Tuning a minibinder against a yeast cytochrome b5 domain protein

The target was a cytochrome b5 heme-binding domain-containing protein from Saccharomycetales, with this sequence: MVDLTVIQNYYRSISSSPSHYISYLNVFLAIFSVYLMYRIVFPPTSPNGQVLNAQQQAKQNPQPVVYTKFTPTTLQPFNGIVEERVLMAVKGKVYDVSAGRSFYGPGGPYSNFAGRDASRGLAKGSFDEEMLTPIDGPMDTLQDLNADEIQALNDWEQHFAGKYLLCGELVEQL

The starting design was a helical minibinder of 66 residues: SEEELYEALERFLDAAEKLKSGSGGDPREVKKYYREMMIAADSLDDNPELASSLAKYALREYRKVL

Structure prediction before any mutation:
Amino acid sequence: MVDLTVIQNYYRSISSSPSHYISYLNVFLAIFSVYLMYRIVFPPTSPNGQVLNAQQQAKQNPQPVVYTKFTPTTLQPFNGIVEERVLMAVKGKVYDVSAGRSFYGPGGPYSNFAGRDASRGLAKGSFDEEMLTPIDGPMDTLQDLNADEIQALNDWEQHFAGKYLLCGELVEQL
Amino acid sequence: SEEELYEALERFLDAAEKLKSGSGGDPREVKKYYREMMIAADSLDDNPELASSLAKYALREYRKVL
């Protein structure tokens, strides 16, 4: 049995206002809402981000971490030139930054990080080529970063995690 | 939204002012303000040309104080 008391609490604040035409329409809409809730019997949404996460989950459906391991070599083509998608690794996680193509795509201010491990460059605030670890060498361990550089990298990671799609992880070998 | 745009621009301009006024100061502070400018510019999803322009401006100002 569906408890309509919760729904009525939301409408109570409206009916206590002077706007009277909403009140009698609420009776008709309440009946219609019960009908619509019955129609929503199949599990359409969870409150934990169903509106946003449903679109993200559909986009992320092939995205278990195991399925999308990248090496520096396999990541490199995702630079917005060889491949249309722009991917970038930050703290060992690979993000799809194609939505930020104006930044990370061709001609953007961070375009040299496209398809690369950007961790050191973001931590140090530098775009120099020495910030990029050679693709044919070992991955950057970042063991030399000081506390301020670690904080900088963490700030960037939080920004990426809040804005861009996590696509996988960066590993030495598949 | 307009409010998110204004908030991002405010963060960018505040960091830019601090970067310019602190040009003889601590390099760690200069890097911090540059990072704040870039993150704020990257937050402008609905305005990609503006975001790119602000990022290029941030880089130019950062290079002046290095």
């Amino acid at each position: 049995m569906v408890d309509l008391t919760v729904i009525q609490n939301y409408y109570r604040s409206i009916s206590s206002s002077p706007s009277h035409y909403i009140s009698y329409l609420n009776v008709f809409l309440a009946i219609f809402s019960v009908y619509l809730m019955y129609r929503i019997v199949f599990p359409p949404t969870s409150p934990n981000g169903q509106v946003l996460n449903a679109q993200q989950q559909a986009k992320q459906n092939p995205q278990p971490v195991v399925y999308t391991k990248f090496t520096p070599t396999t990541l490199q083509p995702f630079n917005g030139i060889v491949e249309e998608r722009v991917l970038m690794a930050v703290k060992g996680k690979v993000y799809d930054v194609s939505a930020g193509r104006s930044f990370y795509g061709p001609g953007g201010p961070y375009s040299n990080f496209a398809g690369r491990d950007a961790s050191r460059g973001l931590a140090k605030g530098s775009f120099d080529e020495e910030m990029l670890t050679p693709i044919d060498g070992p991955m950057d361990t970042l063991q030399d970063l000081n506390a301020d550089e670690i904080q900088a990298l963490n700030d960037w990671e939080q920004h990426f995690a809040g804005k861009y799609l996590l696509c996988g992880e960066l590993v030495e070998q598949l | 939204s307009e409010e998110e745009l204004y908030e991002a621009l405010e963060r960018f301009l505040d960091a830019a002012e601090k970067l310019k006024s602190g040009s003889g100061g601590d390099p760690r502070e200069v890097k911090k303000y540059y990072r704040e400018m870039m993150i704020a510019a990257d937050s402008l999803d609905d305005n990609p040309e503006l975001a790119s322009s602000l990022a290029k401006y941030a880089l130019r100002e950062y290079r002046k104080v290095l």

The binder laid its second and third helices across a site rich in aromatic rings. On helix 2, Met38 rested against the target's Phe103, Tyr110 and Trp156, while Arg28, Arg35 and Asp42 paired with the target's Asp148, Asp155 and Lys163. Helix 3 ran past the target's Ser102, Pro109 and Phe127.

All structures and binding effects here were computed, and none was measured. Mutations were always in the binder, and each mutant was compared with its parent, the best design up to that point.

The first mutant was Tyr6Leu + Lys56Phe. Tyr6, on helix 1, had no stable contact, and Lys56, on helix 3, only grazed the target's Gly107. After these mutations, the binder showed a large gain in predicted affinity and became the parent. The pose shifted, with Leu6 settling against the target's Tyr11, Ile14 and Ser15, and Phe56 against its Gly108 and Pro109. Both plausibly buried more nonpolar surface, though their shares could not be separated.

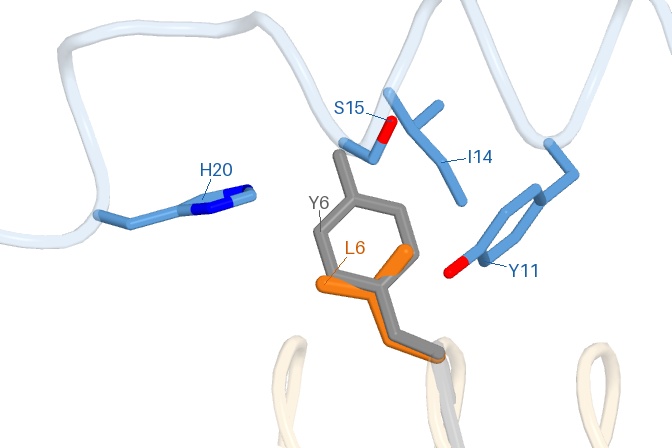
Tyr6Leu near target Tyr11, Ile14 and Ser15, with the old binder laid onto the new pose, the old side chain gray, the new one orange and target residues blue. These views use one predicted model apiece and draw its polar contacts as dashes; the discussion ignores those that don't recur across predictions.

Next came Leu50Ala + Tyr62Trp, both on helix 3. Leu50 had brushed the target's Tyr10, and Tyr62 had hydrogen-bonded to the backbone of its Gly125. In terms of predicted binding, the pair made the binder far inferior to the parent. Trp62 kept that bond, but the binder's Lys31 and Pro48 lost theirs, so the larger ring may have unsettled the fit.

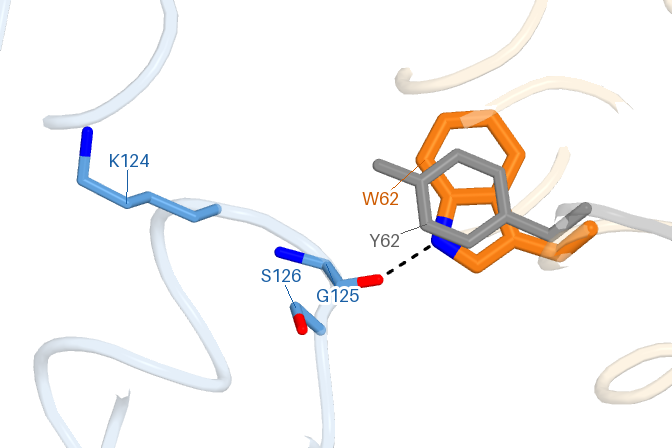
Tyr62Trp beside target Lys124, Gly125 and Ser126.

In Ala55Gly + Leu66Met, the helix 3 alanine had rested on the target's Phe103 and Pro109, while the terminal leucine had no lasting contact. Modelled binding rose sharply, and this mutant became the parent. Gly55 only skimmed those two residues, Met66 stayed free, and the binder's Ser52 gained a hydrogen bond to the backbone of target Ser102. Glycine usually costs a helix stability, but losing the methyl group perhaps let this one seat better. Neither mutation was tried alone.

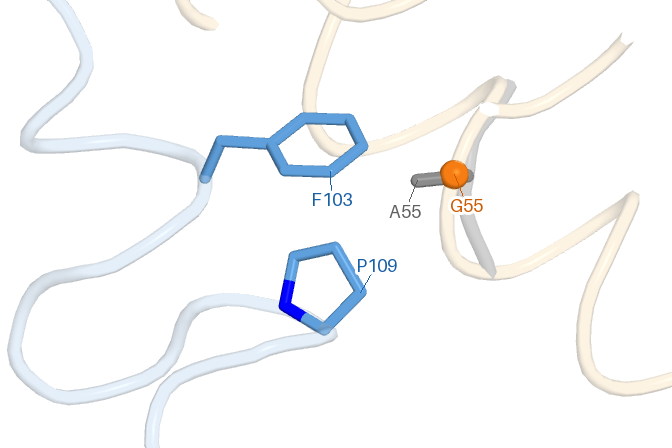
Ala55Gly facing target Phe103 and Pro109.

Ser23Gly + Leu59Tyr changed a loop serine with no target partner and a helix 3 leucine lightly touching the target's Pro109 and Phe127. The binder showed a loss in predicted affinity relative to the parent. Tyr59 leaned on target Phe127, but the binder's Lys31 and Ile39 each lost a contact, suggesting that helix 3 gained at the expense of helix 2.

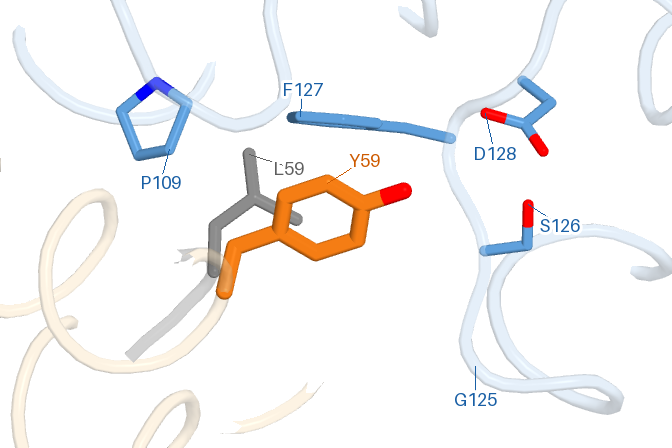
Leu59Tyr among target Pro109, Phe127 and Asp128.

Ser23Gly + Ser52Glu + Leu59Tyr repeated that pair and also replaced the serine bonded to the backbone of target Ser102. These mutations were expected to make the binder far inferior to the parent. Glu52 lost the bond and merely grazed the target's Ser102 and its Gly107 to Pro109 loop. The extra setback pointed to the glutamate, probably too long for the serine's place in this pose.

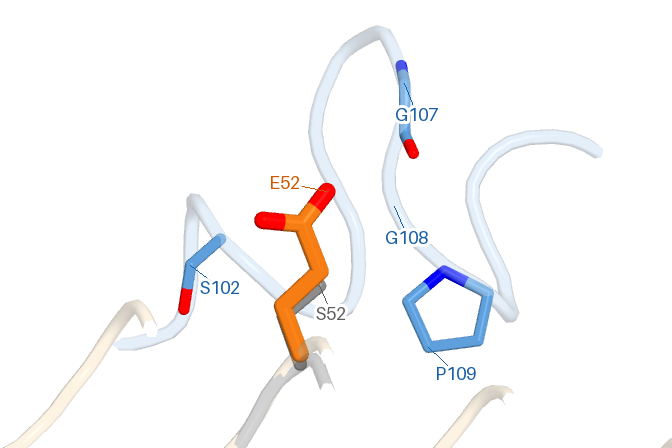
Ser52Glu beside target Ser102, Gly107, Gly108 and Pro109.

With Ser53Phe + Phe56Tyr, the serine had just reached the target's Val2, and the phenylalanine had covered its Gly107 to Pro109 loop. Computed binding stayed about level, and the parent was kept. Phe53 met the target's Val2 and Ile7, while Tyr56 held the loop and added hydrogen bonds to its backbone. The extra contacts brought no evident benefit, though either ring seemed acceptable at position 56.

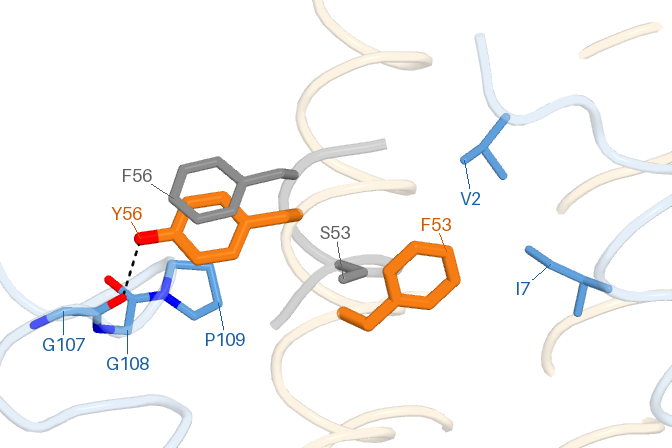
Phe56Tyr and Ser53Phe with target Val2, Ile7 and Gly107 to Pro109.

Glu10Trp + Leu44Glu replaced a helix 1 glutamate hydrogen-bonded to the target's Tyr11 and a loop leucine that skimmed its Lys163. Afterward, the binder showed a large loss in predicted affinity. The pose moved, Trp10 lay against target Phe28, Glu44 found no partner, and the binder's Leu6 lost its packing. Disruption of the helix 1 contacts was one possible cause.

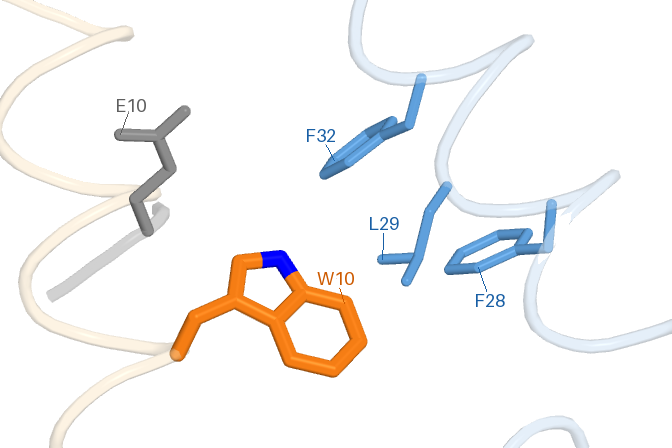
Glu10Trp near target Phe28, Leu29 and Phe32, with the old binder laid onto the new pose.

Ser52Glu + Leu59Tyr again changed the serine bonded to target Ser102 and the leucine beside target Phe127, now leaving position 23 alone. For modelled binding, this was far inferior to the parent. Tyr59 again met target Phe127, and Glu52 again lacked the hydrogen bond. Ser23Gly had therefore probably mattered little in the earlier triple mutant.

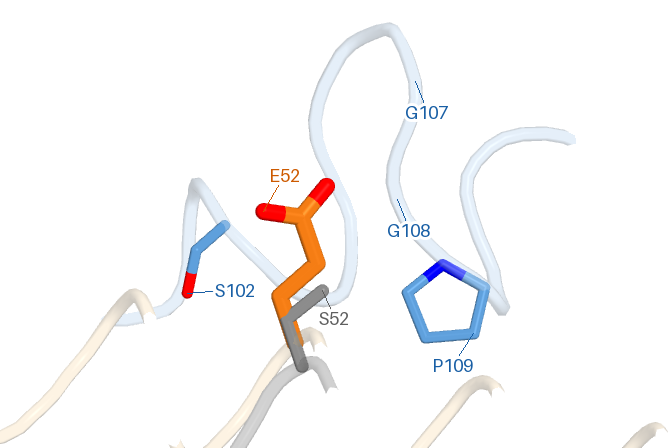
Ser52Glu with target Ser102 and Gly107 to Pro109.

In Arg35Leu + Ser43Glu + Leu44Glu, the arginine had formed a salt bridge with the target's Asp155 and lain along its Ala152 and Trp156. The other two had brushed target Lys163. Predicted binding dropped steeply. Leu35 preserved the packing but could not pair with a charge, Glu43 touched target His159, and the pose shifted, stripping the binder's Leu6 of its contacts. Removing a positive charge and adding two negative ones may have suited this partly acidic surface poorly.

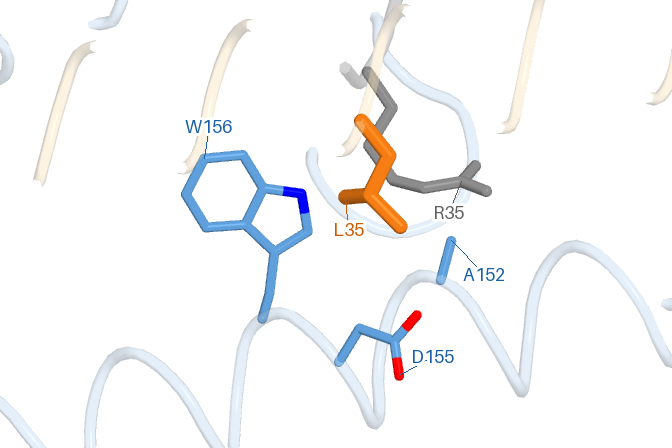
Arg35Leu against target Ala152, Asp155 and Trp156.

Pro48Asp + Phe56Arg altered a proline whose backbone bonded to the target's Ser102, and the ring covering its Gly107 to Pro109 loop. The binder showed a loss in computed affinity. Asp48 touched target Ser102 without that bond, while Arg56 bonded to the backbone of target Gly107 and still reached Pro109. A flat ring likely covered this glycine-rich loop better than a flexible charged chain, although the proline's loss could also have counted.

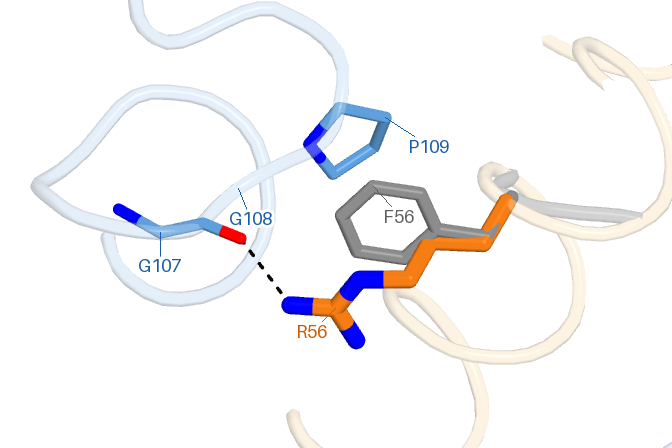
Phe56Arg over target Gly107, Gly108 and Pro109.

Then came Leu9Ile + Asp42Tyr. Leu9 had sat against the target's Tyr10 and Tyr11. Asp42 had hydrogen-bonded to the target's Tyr104, His159 and Tyr164, besides pairing with its Lys163. The mutations made the binder far inferior in predicted binding. No reliable pose emerged, so new contacts could not be read, but a bulky ring could hardly be expected to replace a small carboxylate surrounded by hydrogen-bond donors.

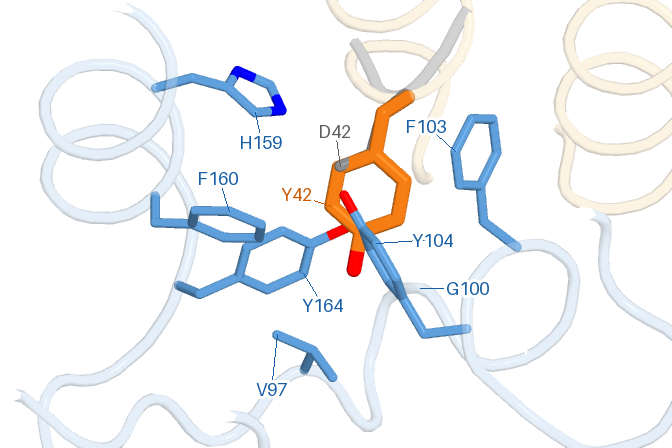
Asp42Tyr, laid onto the parent's pose, among target Phe103, Tyr104, His159 and Tyr164.

Asn47Asp + Ser52Asn + Ser53Ala changed the serine bonded to target Ser102, along with two residues that grazed the target's Tyr10 and Val2. Modelled binding held roughly steady, and the parent stayed. Asn52 bonded to the backbone of the target's Ser102 and Gly107, so a compact, neutral polar side chain could apparently do the serine's job.

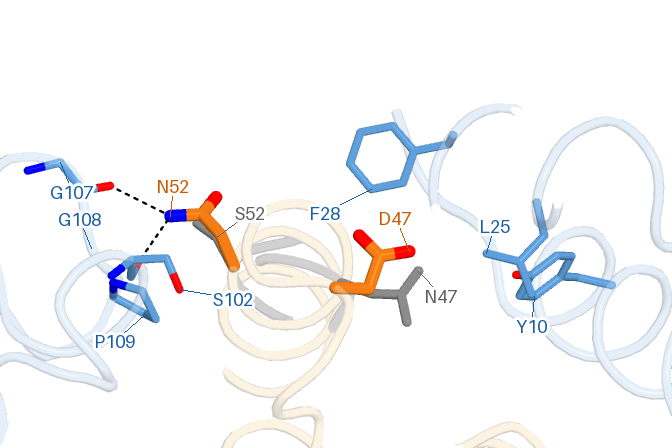
Ser52Asn and Asn47Asp with target Tyr10, Ser102 and Gly107.

Glu2Asn + Ser52His replaced that same bonded serine and a glutamate loosely touching the target's Ile14, His20 and Tyr24. The binder showed near parity with the parent in predicted affinity and was not carried forward. Asn2 made no stable contact. His52 rested on target Ser102 and bonded to the backbone of target Gly107, perhaps trading one hydrogen bond for another.

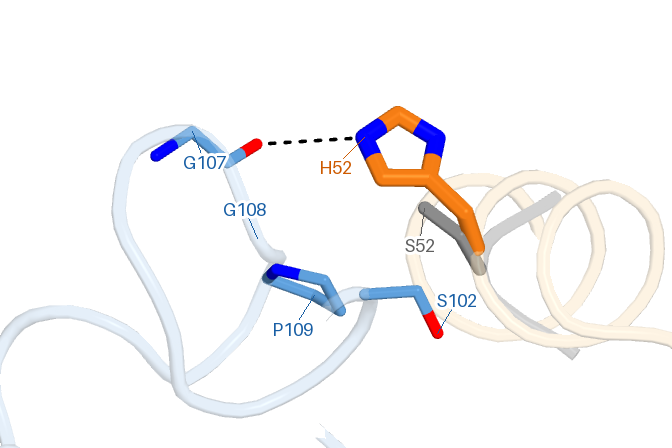
Ser52His beside target Ser102 and Gly107 to Pro109.

Asp42Ala + Leu50Arg exchanged the aspartate held by the target's Tyr104, His159, Lys163 and Tyr164, and a leucine resting on its Tyr10. In computed binding, the mutant was far inferior to the parent. Ala42 retained only packing against target Phe103 and a backbone bond to Lys163, Arg50 found no partner, and the pose shifted. Losing the carboxylate's network was the likeliest cause.

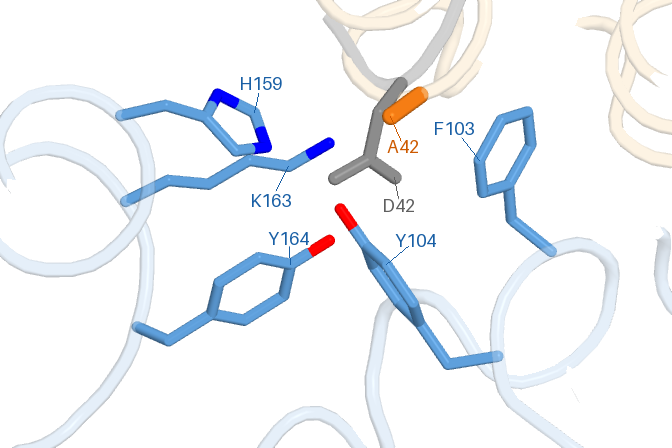
Asp42Ala among target Tyr104, His159, Lys163 and Tyr164.

In Leu6Ile + Arg35Lys + Met38Asp, the leucine had met the target's Tyr11, Ile14 and Ser15, the arginine its Asp155, and the methionine its Phe103, Tyr110 and Trp156. Predicted binding fell sharply, and the binder could not be placed with confidence. Burying a charge among aromatic rings is costly, which made Asp38 the main suspect, though it was never isolated.

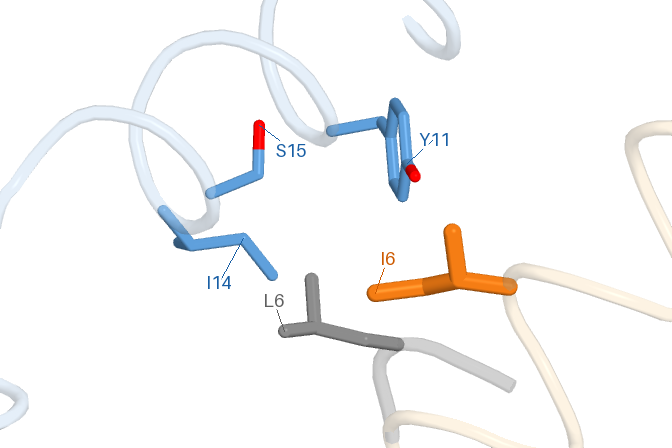
Leu6Ile, laid onto the parent's pose, near target Tyr11, Ile14 and Ser15.

Leu44Ala + Ser52Glu + Leu59Tyr changed the loop leucine skimming target Lys163, the serine bonded to target Ser102 and the leucine beside target Phe127. The binder showed a gain in predicted affinity and became the parent. In a shifted pose, Glu52 lay against the target's Ser102, Tyr59 against its Pro109 and Phe127, and Phe56 reached its Phe103. The binder's Ser43 bonded to target His159, while helix 1 gave up contacts. Without Leu44Ala, the other two mutations had done far worse on the same parent, so the alanine made the difference in this combination. Having no steady contact itself, it presumably acted by letting the binder reseat.

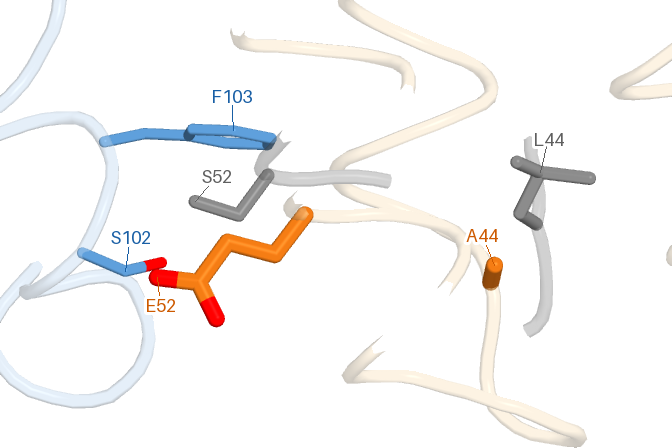
Ser52Glu and Leu44Ala with target Ser102 and Phe103, the old binder laid onto the new pose.

Leu13Tyr + Arg28Lys replaced a helix 1 leucine with no target partner and the arginine paired with target Asp148. The pair was predicted to make the binder far inferior to its new parent. Without a dependable pose, contacts offered no explanation. Tyrosine may have crowded the binder's own fold, or lysine may have bridged less well.

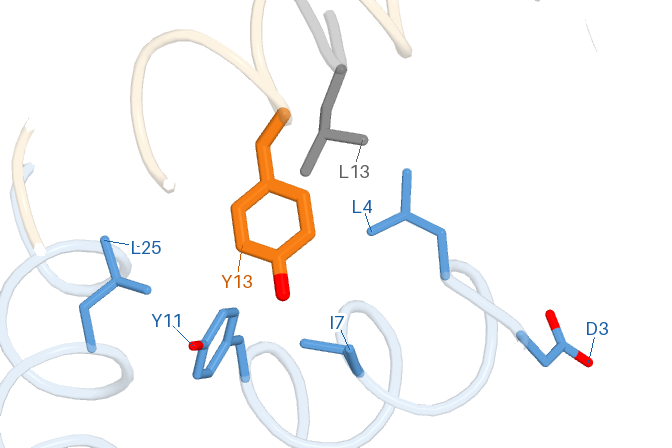
Leu13Tyr near target Leu4, Ile7 and Tyr11.

Leu6Tyr + Ser53Ile changed two residues that no longer held any steady contact with the target. Modelled binding dropped steeply, and no trustworthy pose was found. The contacts did not account for this, and an effect on the packing of the binder's own helices remained a guess.

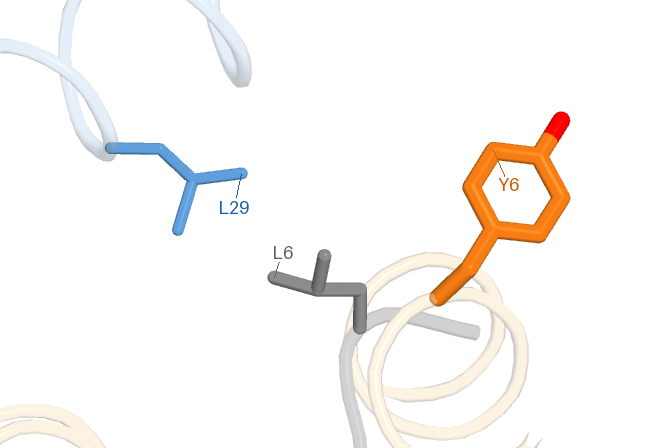
Leu6Tyr, laid onto the parent's pose, near target Leu29.

In Ser21Phe + Asp42Trp + Asn47Leu, only the aspartate had engaged the target, through its network with Tyr104, His159, Lys163 and Tyr164. The binder showed a large loss in predicted affinity, and its placement was uncertain. Tryptophan probably could neither fit that pocket nor satisfy its polar groups.

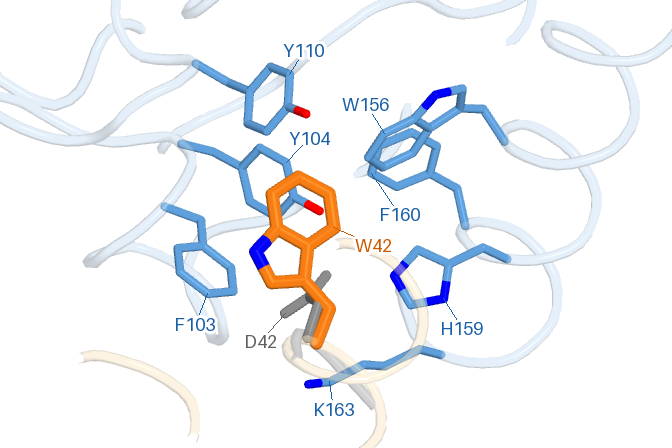
Asp42Trp, laid onto the parent's pose, among target Phe103, Tyr104, His159 and Lys163.

The best design overall carried Tyr6Leu + Leu44Ala + Ser52Glu + Ala55Gly + Lys56Phe + Leu59Tyr + Leu66Met. It was predicted to bind far better than the start, with a confidently modelled interface, and had this sequence: SEEELLEALERFLDAAEKLKSGSGGDPREVKKYYREMMIAADSADDNPELAESLGFYAYREYRKVM

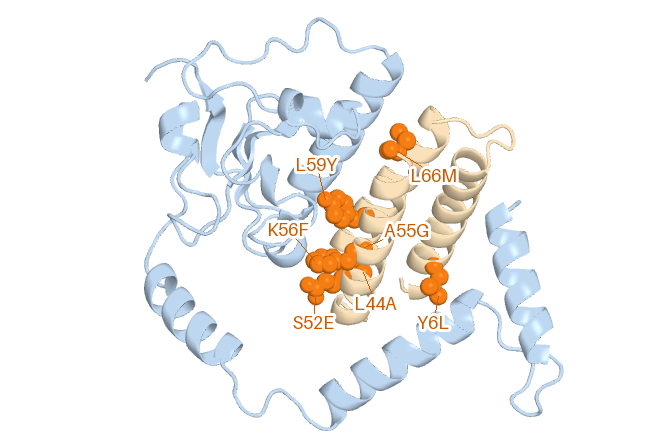
The final complex, with the target pale blue, the binder pale orange and side chains that differ from the start as orange spheres.

So what did this target want? On binder helix 2, the predictions favored keeping Asp42 within the target's Tyr104, His159, Lys163 and Tyr164, nonpolar Met38 and Ile39 against its Trp156, and arginines at 28 and 35 opposite its Asp148 and Asp155. On helix 3, they favored glycine at 55 and aromatic rings at 56, 59 and 62, spread over the target's Phe103, Pro109 and Phe127. Leucine at binder position 6 was also preferred, even once its contacts had gone.

The predictions went against mutants that replaced the binder's Asp42, put a charge at 38, 44 or 56, or enlarged Tyr62 to tryptophan, although each of those changes came with others. Binder position 52 depended on context: neutral hydrogen-bonding side chains were tolerated, while glutamate there, with tyrosine at 59, was favored only alongside alanine at 44.